Interviewer: The target is the UPF0235 protein Mvol_0252 from Methanococcus voltae, and the binder is a nanobody, numbered sequentially along its chain.

Target sequence: MSKSAELTKLLDEVVKEASNGVYVNIDVSTNAKKNEIGKINEWRKRLEIRIKQQPVEGKANKAILKFIKSELNLKTDVEIATGSTNSQKTLFFKDLDKNTILKKLNLLNSID

Starting design: EVQLVESGGGLVQAGGSLRLSCVASGISLGYLWTAWYRQPPGNERDWVATILFQNKKYADSVKGRFTVSRDNAKNTLYLQMNSLEPEDTATYYCWDHYNKIWGQGTLVTVSS

Predicted starting complex, target first:
């Protein structure tokens, strides 16, 4: 499998389109030096997210949602679909499609 | 217009180092799926390295000697090339995978 096809398959496992929005599988690390989007964990097929906040119930989740909304410059709130008490979480972006999420992540160019 | 402009090529002795730069305009690199390719004289373009998010992949021939990186503040993709060999002589191109855009290339010549 070519490196390009391998990466495409990996990205499709992380970012999944549904009829009413887009799911993004993440893996969260707390107590980080800064909030950031990390690498795709190829084994777990999840996008690593680093959050400065401690792993106190509720604080990390709020920080993740605030960070992602701001980082992607979204108008609407991001939701945690699964894994609210687990480092392995799935985010949901209501009423957006996969290409829009990819553009917000600067994975696609929005050339007019 | 989207443009990728490579620089940093030149003549270097075997065992030496060079850092190539690819400055993007018209797009923000962000987490963009980008790559370095090289075209040795009289040959086809060969894949060298890829970056997607913080995931990095390398051709076997450069693994351990080359490092791809990205500086979003400067909107620039880098290729750090160490322990250069005459076989690394090529025109090096940066590539935007999703938008299918090549840079103009920068020539690297490694003398023995």
């Amino acid at each position: 499998m070519s490196k390009s096809a391998e990466l495409t398959k990996l990205l499709d496992e992380v970012v999944k389109e549904a009829s009413n929005g887009v799911y993004v599988n993440i893996d969260v690390s707390t107590n980080a030096k800064k909030n950031e989007i990390g690498k795709i964990n190829e084994w777990r097929k999840r996008l690593e997210i680093r959050i400065k906040q401690q792993p106190v119930e509720g604080k990390a989740n709020k920080a993740i949602l605030k960070f992602i909304k701001s980082e992607l410059n979204l108008k609407t709130d991001v939701e945690i679909a699964t894994g609210s008490t687990n480092s392995q979480k799935t985010l949901f972006f209501k009423d957006l499609d996969k290409n829009t999420i990819l553009k917000k992540l600067n994975l696609l160019n929005s050339i007019d | 217009e989207v443009q990728l402009v490579e620089s940093g090529g030149g003549l270097v002795q075997a065992g030496g180092s060079l850092r190539l730069s690819c400055v993007a305009s018209g797009i923000s690199l962000g987490y963009l799926w980008t790559a370095w390719y090289r075209q040795p004289p009289g040959n086809e373009r060969d894949w060298v390295a890829t970056i997607l998010f913080q995931n990095k992949k390398y051709a076997d021939s450069v693994k351990g000697r080359f490092t791809v990186s990205r500086d979003n503040a400067k909107n620039t993709l880098y290729l750090q090339m160490n322990s250069l060999e005459p076989e690394d002589t090529a025109t090096y191109y940066c590539w935007d995978h999703y938008n299918k855009i090549w840079g103009q290339g920068t020539l690297v010549t490694v003398s023995s």

How does it sit?

Designer: Every structure and binding outcome here is a prediction from modelling, not a measurement. The binder's CDR1 lies along the target's Leu105 to Asn109, while its Trp33 rests against the helix carrying target Ser4, Leu7 and Thr8. CDR2 covers the target strand from Ile37 to Ile40, and CDR3 reaches target Leu11 and Leu107 to Asn109. This design is our baseline until a mutant outranks it.

Interviewer: Is the predicted effect of Tyr31Asn on affinity positive, negative or null?

Designer: Negative. In CDR1, Tyr31 lies against target Ile37 and Leu105 and hydrogen-bonds to target Glu71. The mutant has no reliable placement. Asparagine is probably too short and polar to do both jobs.

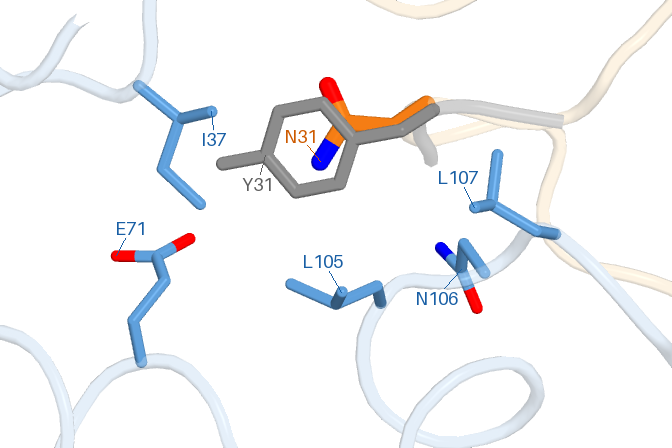
Tyr31Asn near target Ile37, Glu71 and Leu105, with the old side chain gray, the new one orange and target residues blue. Dashes in these pictures mark polar contacts in a single prediction; the text goes by what most predictions agree on, which may be fewer bonds.

Interviewer: Is Gln54Val predicted to improve on the baseline?

Designer: No, it is a step backward. Gln54, in CDR2, hydrogen-bonds to the backbone of target Ile37 and lies over Gly38 and Lys39. The mutant's position is uncertain, but valine has no polar group to offer that strand.

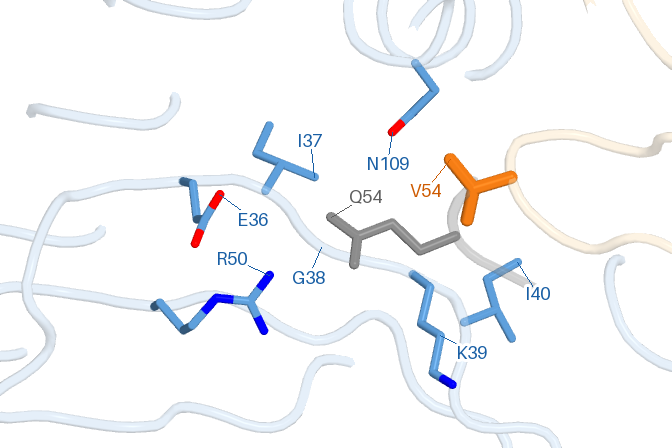
Gln54Val beside target Ile37, Gly38 and Lys39.

Interviewer: Does Ile27Val/Phe53Gly/Tyr98Arg strengthen binding?

Designer: No, predicted binding weakens. Ile27 in CDR1 touches target Asn109. Phe53 in CDR2 nestles among target Ile37, Ile40, Leu47, Leu105 and Leu107, and Tyr98 in CDR3 meets target Leu11, Leu107 and Leu108. No dependable complex emerges. Glycine would leave a hydrophobic patch uncovered, though no single swap can be blamed.

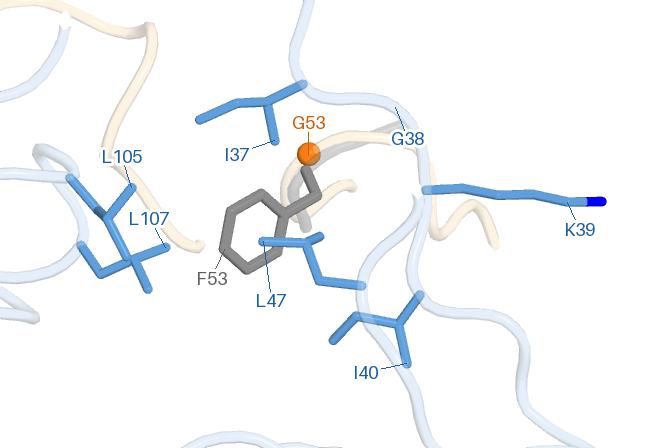
Phe53Gly, laid onto the baseline pose, among target Ile37, Ile40, Leu47, Leu105 and Leu107.

Interviewer: Which way does Leu52Pro move affinity?

Designer: Down, in the prediction. Leu52 contacts target Leu7, and the mutant does not settle convincingly. Proline restricts the backbone and lacks an amide hydrogen, so it may distort CDR2 right beside Phe53.

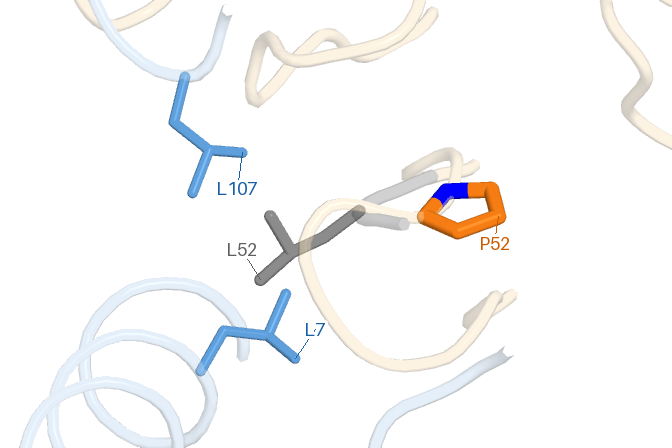
Leu52Pro, laid onto the baseline pose, near target Leu7 and Leu107.

Interviewer: Should Tyr31Thr/Asn55Leu/His97Gln beat the baseline?

Designer: No, it is predicted to fall behind. Besides removing the Tyr31 ring, it replaces CDR2's Asn55, which lies against target Lys39 and Ile40 and hydrogen-bonds to the Ile40 backbone. Leucine's side chain cannot make that bond. His97 in CDR3 only grazes target Ser4 and Thr8. The new arrangement is unresolved, and the swaps' effects can't be separated.

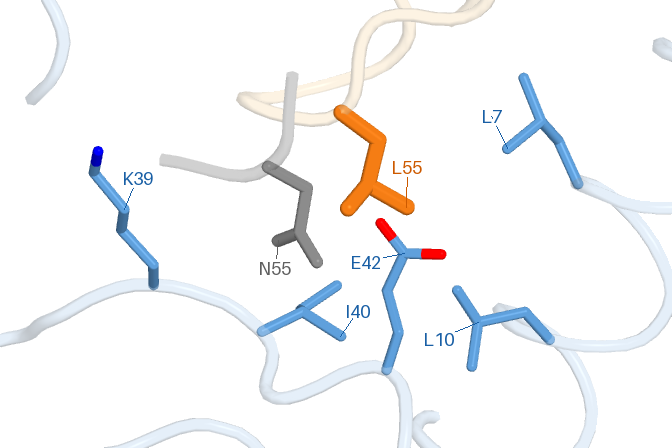
Asn55Leu beside target Lys39, Ile40 and Glu42.

Interviewer: Does Leu32Arg tighten binding?

Designer: Yes, it is predicted to, and it becomes the baseline. Leu32, in CDR1, touches target Asn106 and Leu107 and pairs backbone to backbone with Asn106. Arginine still touches both, and hydrogen-bonds to the backbone of target Asn106 and Leu108. Its long stem and hydrogen-donating tip plausibly suit a loop with exposed carbonyls. Elsewhere, binder Trp33 gains target Leu11, while binder Ile27 leaves target Asn109.

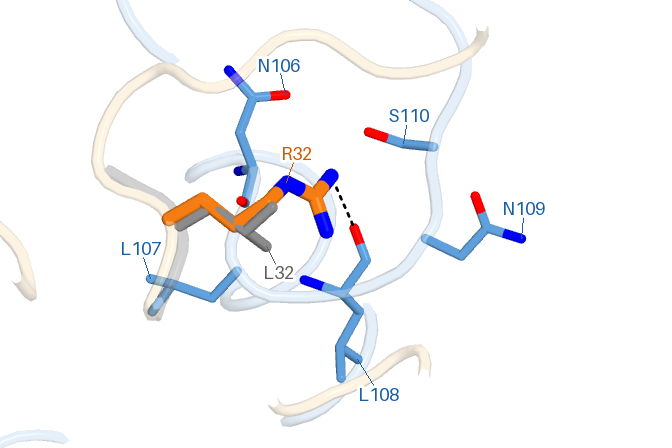
Leu32Arg along target Asn106, Leu107 and Leu108.

Interviewer: Is the effect of Arg32Ala positive, negative or null?

Designer: Strongly negative in the model, with no trustworthy placement. A lone methyl group probably can neither cover target Asn106 and Leu107 nor bond to their loop as arginine does.

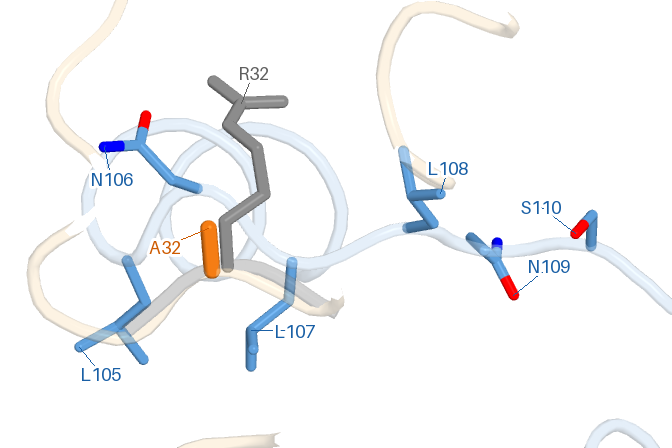
Arg32Ala beside the target loop from Asn106 to Asn109.

Interviewer: Is Tyr98Ile an improvement?

Designer: No, it is a predicted setback. Isoleucine touches target Leu107 and Leu108, just as tyrosine does in this baseline. Binder Phe53 gains target Leu11, but Trp33 loses it, and binder Arg32 no longer rests against target Asn106. Those shifts may matter, but the contacts give no clear explanation.

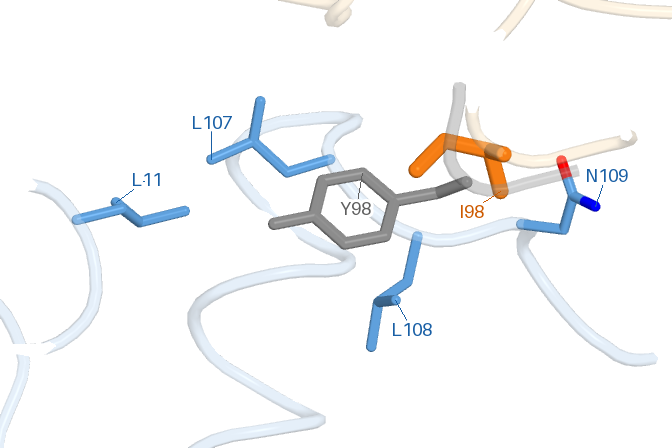
Tyr98Ile near target Leu11, Leu107 and Leu108.

Interviewer: Does Gln54Leu strengthen binding?

Designer: No, modelled binding gets weaker. Gln54 now hydrogen-bonds to target Glu36 as well as the Ile37 backbone. Leucine still covers target Gly38 and Lys39 but makes neither bond. Binder Ile27 regains target Asn109, and Tyr98 takes over target Leu11 from Trp33. Together with valine, this suggests position 54 needs a polar tip.

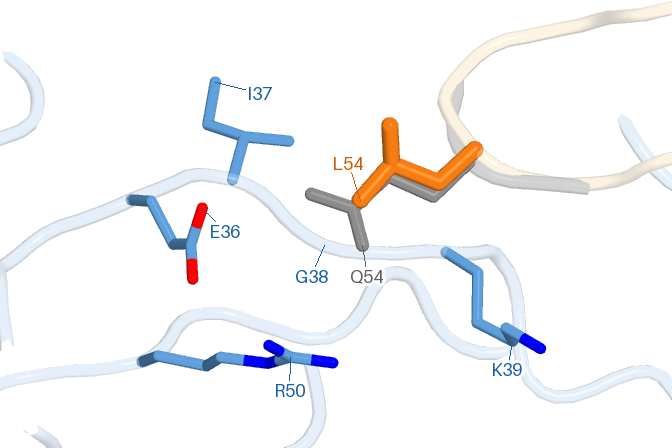
Gln54Leu beside target Glu36, Ile37, Gly38 and Lys39.

Interviewer: What does Trp33Phe/Gln54Val/Lys57Val do to affinity?

Designer: The prediction drops sharply. Trp33 spans target Ser4, Leu7, Thr8 and Leu11, and phenylalanine offers less surface. The valines cannot reproduce Gln54's hydrogen bonds or the salt bridge from CDR2's Lys57 to target Glu42. The mutant can't be placed with confidence. Gln54Val is unfavorable alone, but each swap's share here is unknown.

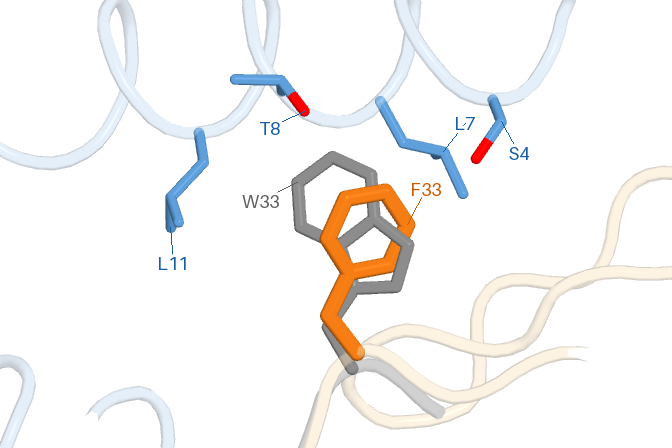
Trp33Phe against target Ser4, Leu7, Thr8 and Leu11.

Interviewer: Does Ser28Gln/Gly30Ala/Tyr31Leu outrank the baseline?

Designer: No, it is predicted to be far worse, and its orientation is unclear. In CDR1, Ser28 and Gly30 only brush target Asn106. Leucine at 31 stays hydrophobic but has no hydroxyl for target Glu71. That is a plausible cause, though the other swaps may contribute.

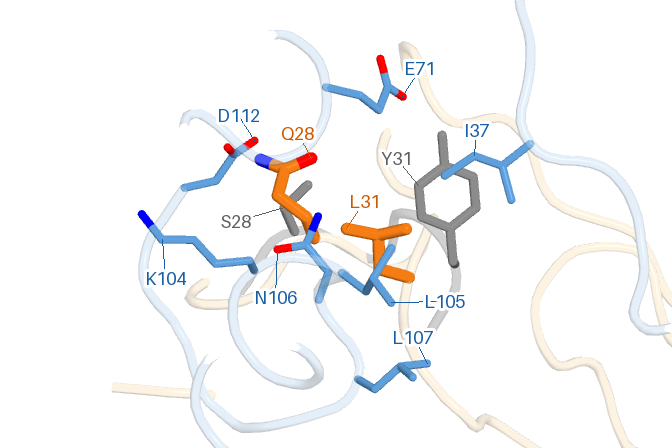
Tyr31Leu and Ser28Gln, laid onto the baseline pose, near target Ile37, Glu71, Leu105 and Asn106.

Interviewer: Does Phe53Ile make binding stronger?

Designer: No, it is expected to weaken. Isoleucine keeps target Ile40, Leu47 and Leu107 but loses Ile37 and Leu105. Being hydrophobic seems insufficient here, since the patch apparently needs the breadth of a ring.

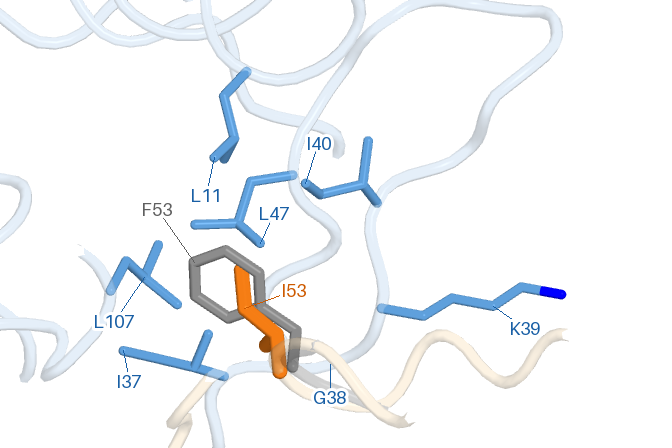
Phe53Ile among target Ile37, Ile40, Leu47 and Leu107.

Interviewer: Is Gly30Lys positive, negative or null for affinity?

Designer: Strongly positive in the prediction, so it joins Arg32 in the baseline. Where glycine hardly meets target Asn106, lysine hydrogen-bonds to it through its own backbone and forms a salt bridge with target Glu71. Binder Leu52 also gains target Leu107. The likely benefit is a long, positive side chain reaching an acidic partner from a nearly idle position.

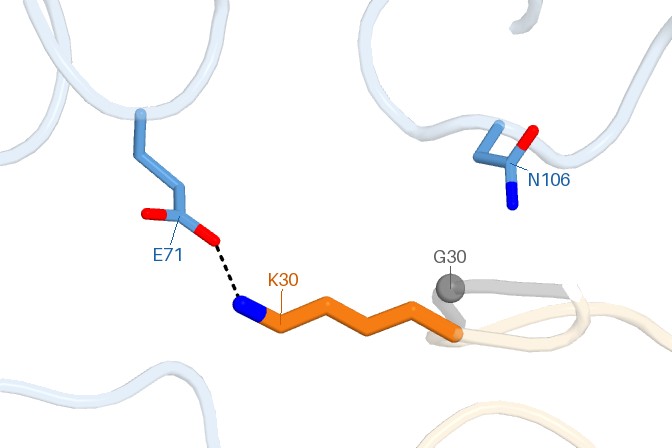
Gly30Lys with target Glu71 and Asn106.

Interviewer: With Lys30 in place, is Tyr31Asn an improvement?

Designer: No, it is a large predicted step backward. Asparagine hydrogen-bonds to the backbone of target Leu105, but gives up tyrosine's contact with target Ile37 and its bond to Glu71. Binder Gln54 picks up bonds to target Glu36 and Arg50, which evidently don't compensate. Lys30 appears to complement the tyrosine rather than replace it.

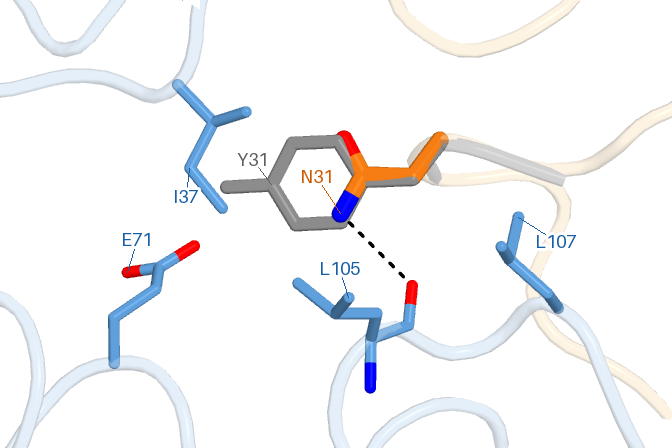
Tyr31Asn near target Ile37, Glu71, Leu105 and Leu107.

Interviewer: Does Ser28Thr/Lys57Leu/Tyr98Ala strengthen binding?

Designer: Yes, predicted binding improves, and all three swaps enter the baseline. Thr28 rests against target Asn106, replacing Ser28's backbone hydrogen bond to it. Leu57 gives up the salt bridge to target Glu42 and only skims Leu7. Ala98 keeps target Leu108 but loses Leu107. Binder Gln54 gains bonds to target Glu36 and Arg50, while binder Asn99 stops resting against target Asn109. With so much lost, the contacts don't readily explain the gain, and no swap can take the credit alone.

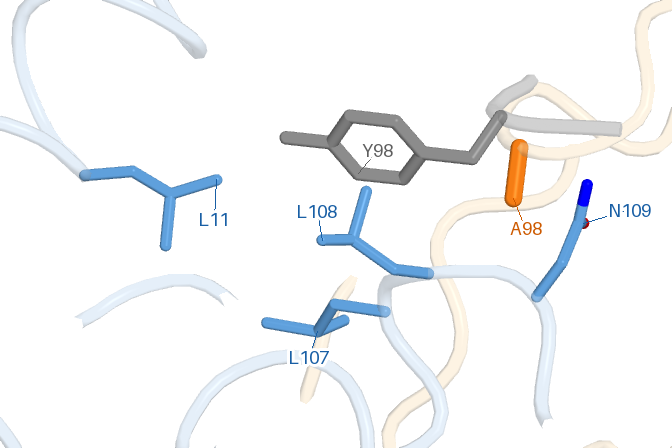
Tyr98Ala near target Leu11, Leu107 and Leu108.

Interviewer: Which way does Asn55Glu shift affinity?

Designer: Steeply down in the model, leaving no credible complex. Target Lys39 might look like a partner for an acid, but Asn55 hydrogen-bonds to the target's Ile40 backbone. Glutamate is longer, cannot donate a side-chain hydrogen bond, and may be repelled by target Glu42.

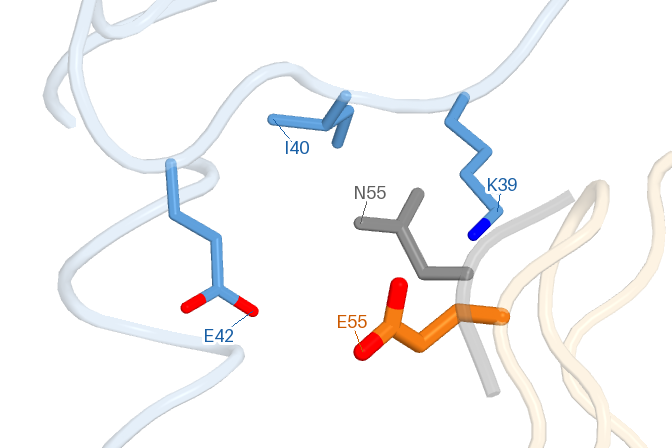
Asn55Glu beside target Lys39, Ile40 and Glu42.

Interviewer: Does Arg32Leu improve on the baseline?

Designer: No, it is predicted to be much worse. Arg32 hydrogen-bonds to the backbone of target Asn106, and the mutant has no dependable placement, although leucine sits here in the starting design. Like alanine, it lacks arginine's reach and polar tip, which may matter more after the other swaps.

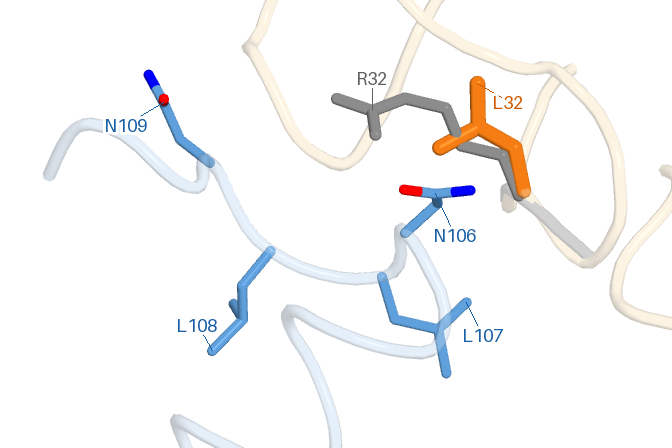
Arg32Leu along target Asn106, Leu107 and Leu108.

Interviewer: Which design comes out best overall?

Designer: The one carrying Ser28Thr/Gly30Lys/Leu32Arg/Lys57Leu/Tyr98Ala. It is predicted to bind far better than the start, with a confidently modelled interface.

Final design: EVQLVESGGGLVQAGGSLRLSCVASGITLKYRWTAWYRQPPGNERDWVATILFQNKLYADSVKGRFTVSRDNAKNTLYLQMNSLEPEDTATYYCWDHANKIWGQGTLVTVSS

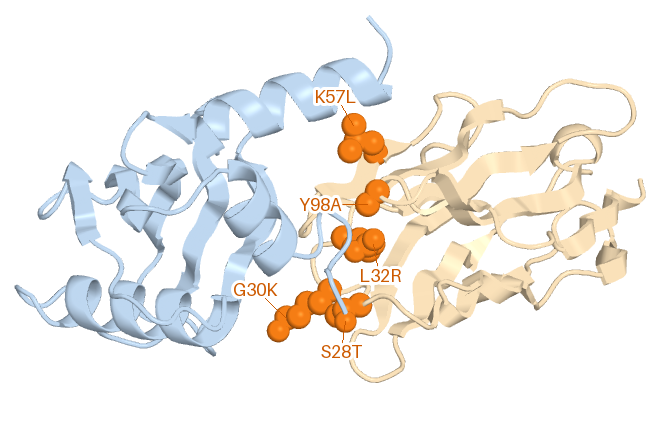
The whole final complex, with the target pale blue, the binder pale orange and side chains that differ from the start as orange spheres.

Interviewer: So what does this target want from a binder?

Designer: In CDR1, the predictions favor long, positive side chains flanking a tyrosine: Lys30 for target Glu71, Tyr31 for target Ile37, Leu105 and Glu71, and Arg32 for the backbone at target Asn106. Trp33 covers the target's first helix, though it is never swapped alone.

In CDR2, they favor a broad aromatic at 53 for the hydrophobic patch, then the amides Gln54 and Asn55 to hydrogen-bond along the target strand from Glu36 to Ile40. Binder positions 28, 57 and 98 look more flexible, but their gain appears only in combination, and isoleucine alone at 98 is unfavorable.

The predictions argue against smaller side chains at binder positions 31, 32 and 53, proline at 52, hydrophobic replacements at 54 and glutamate at 55.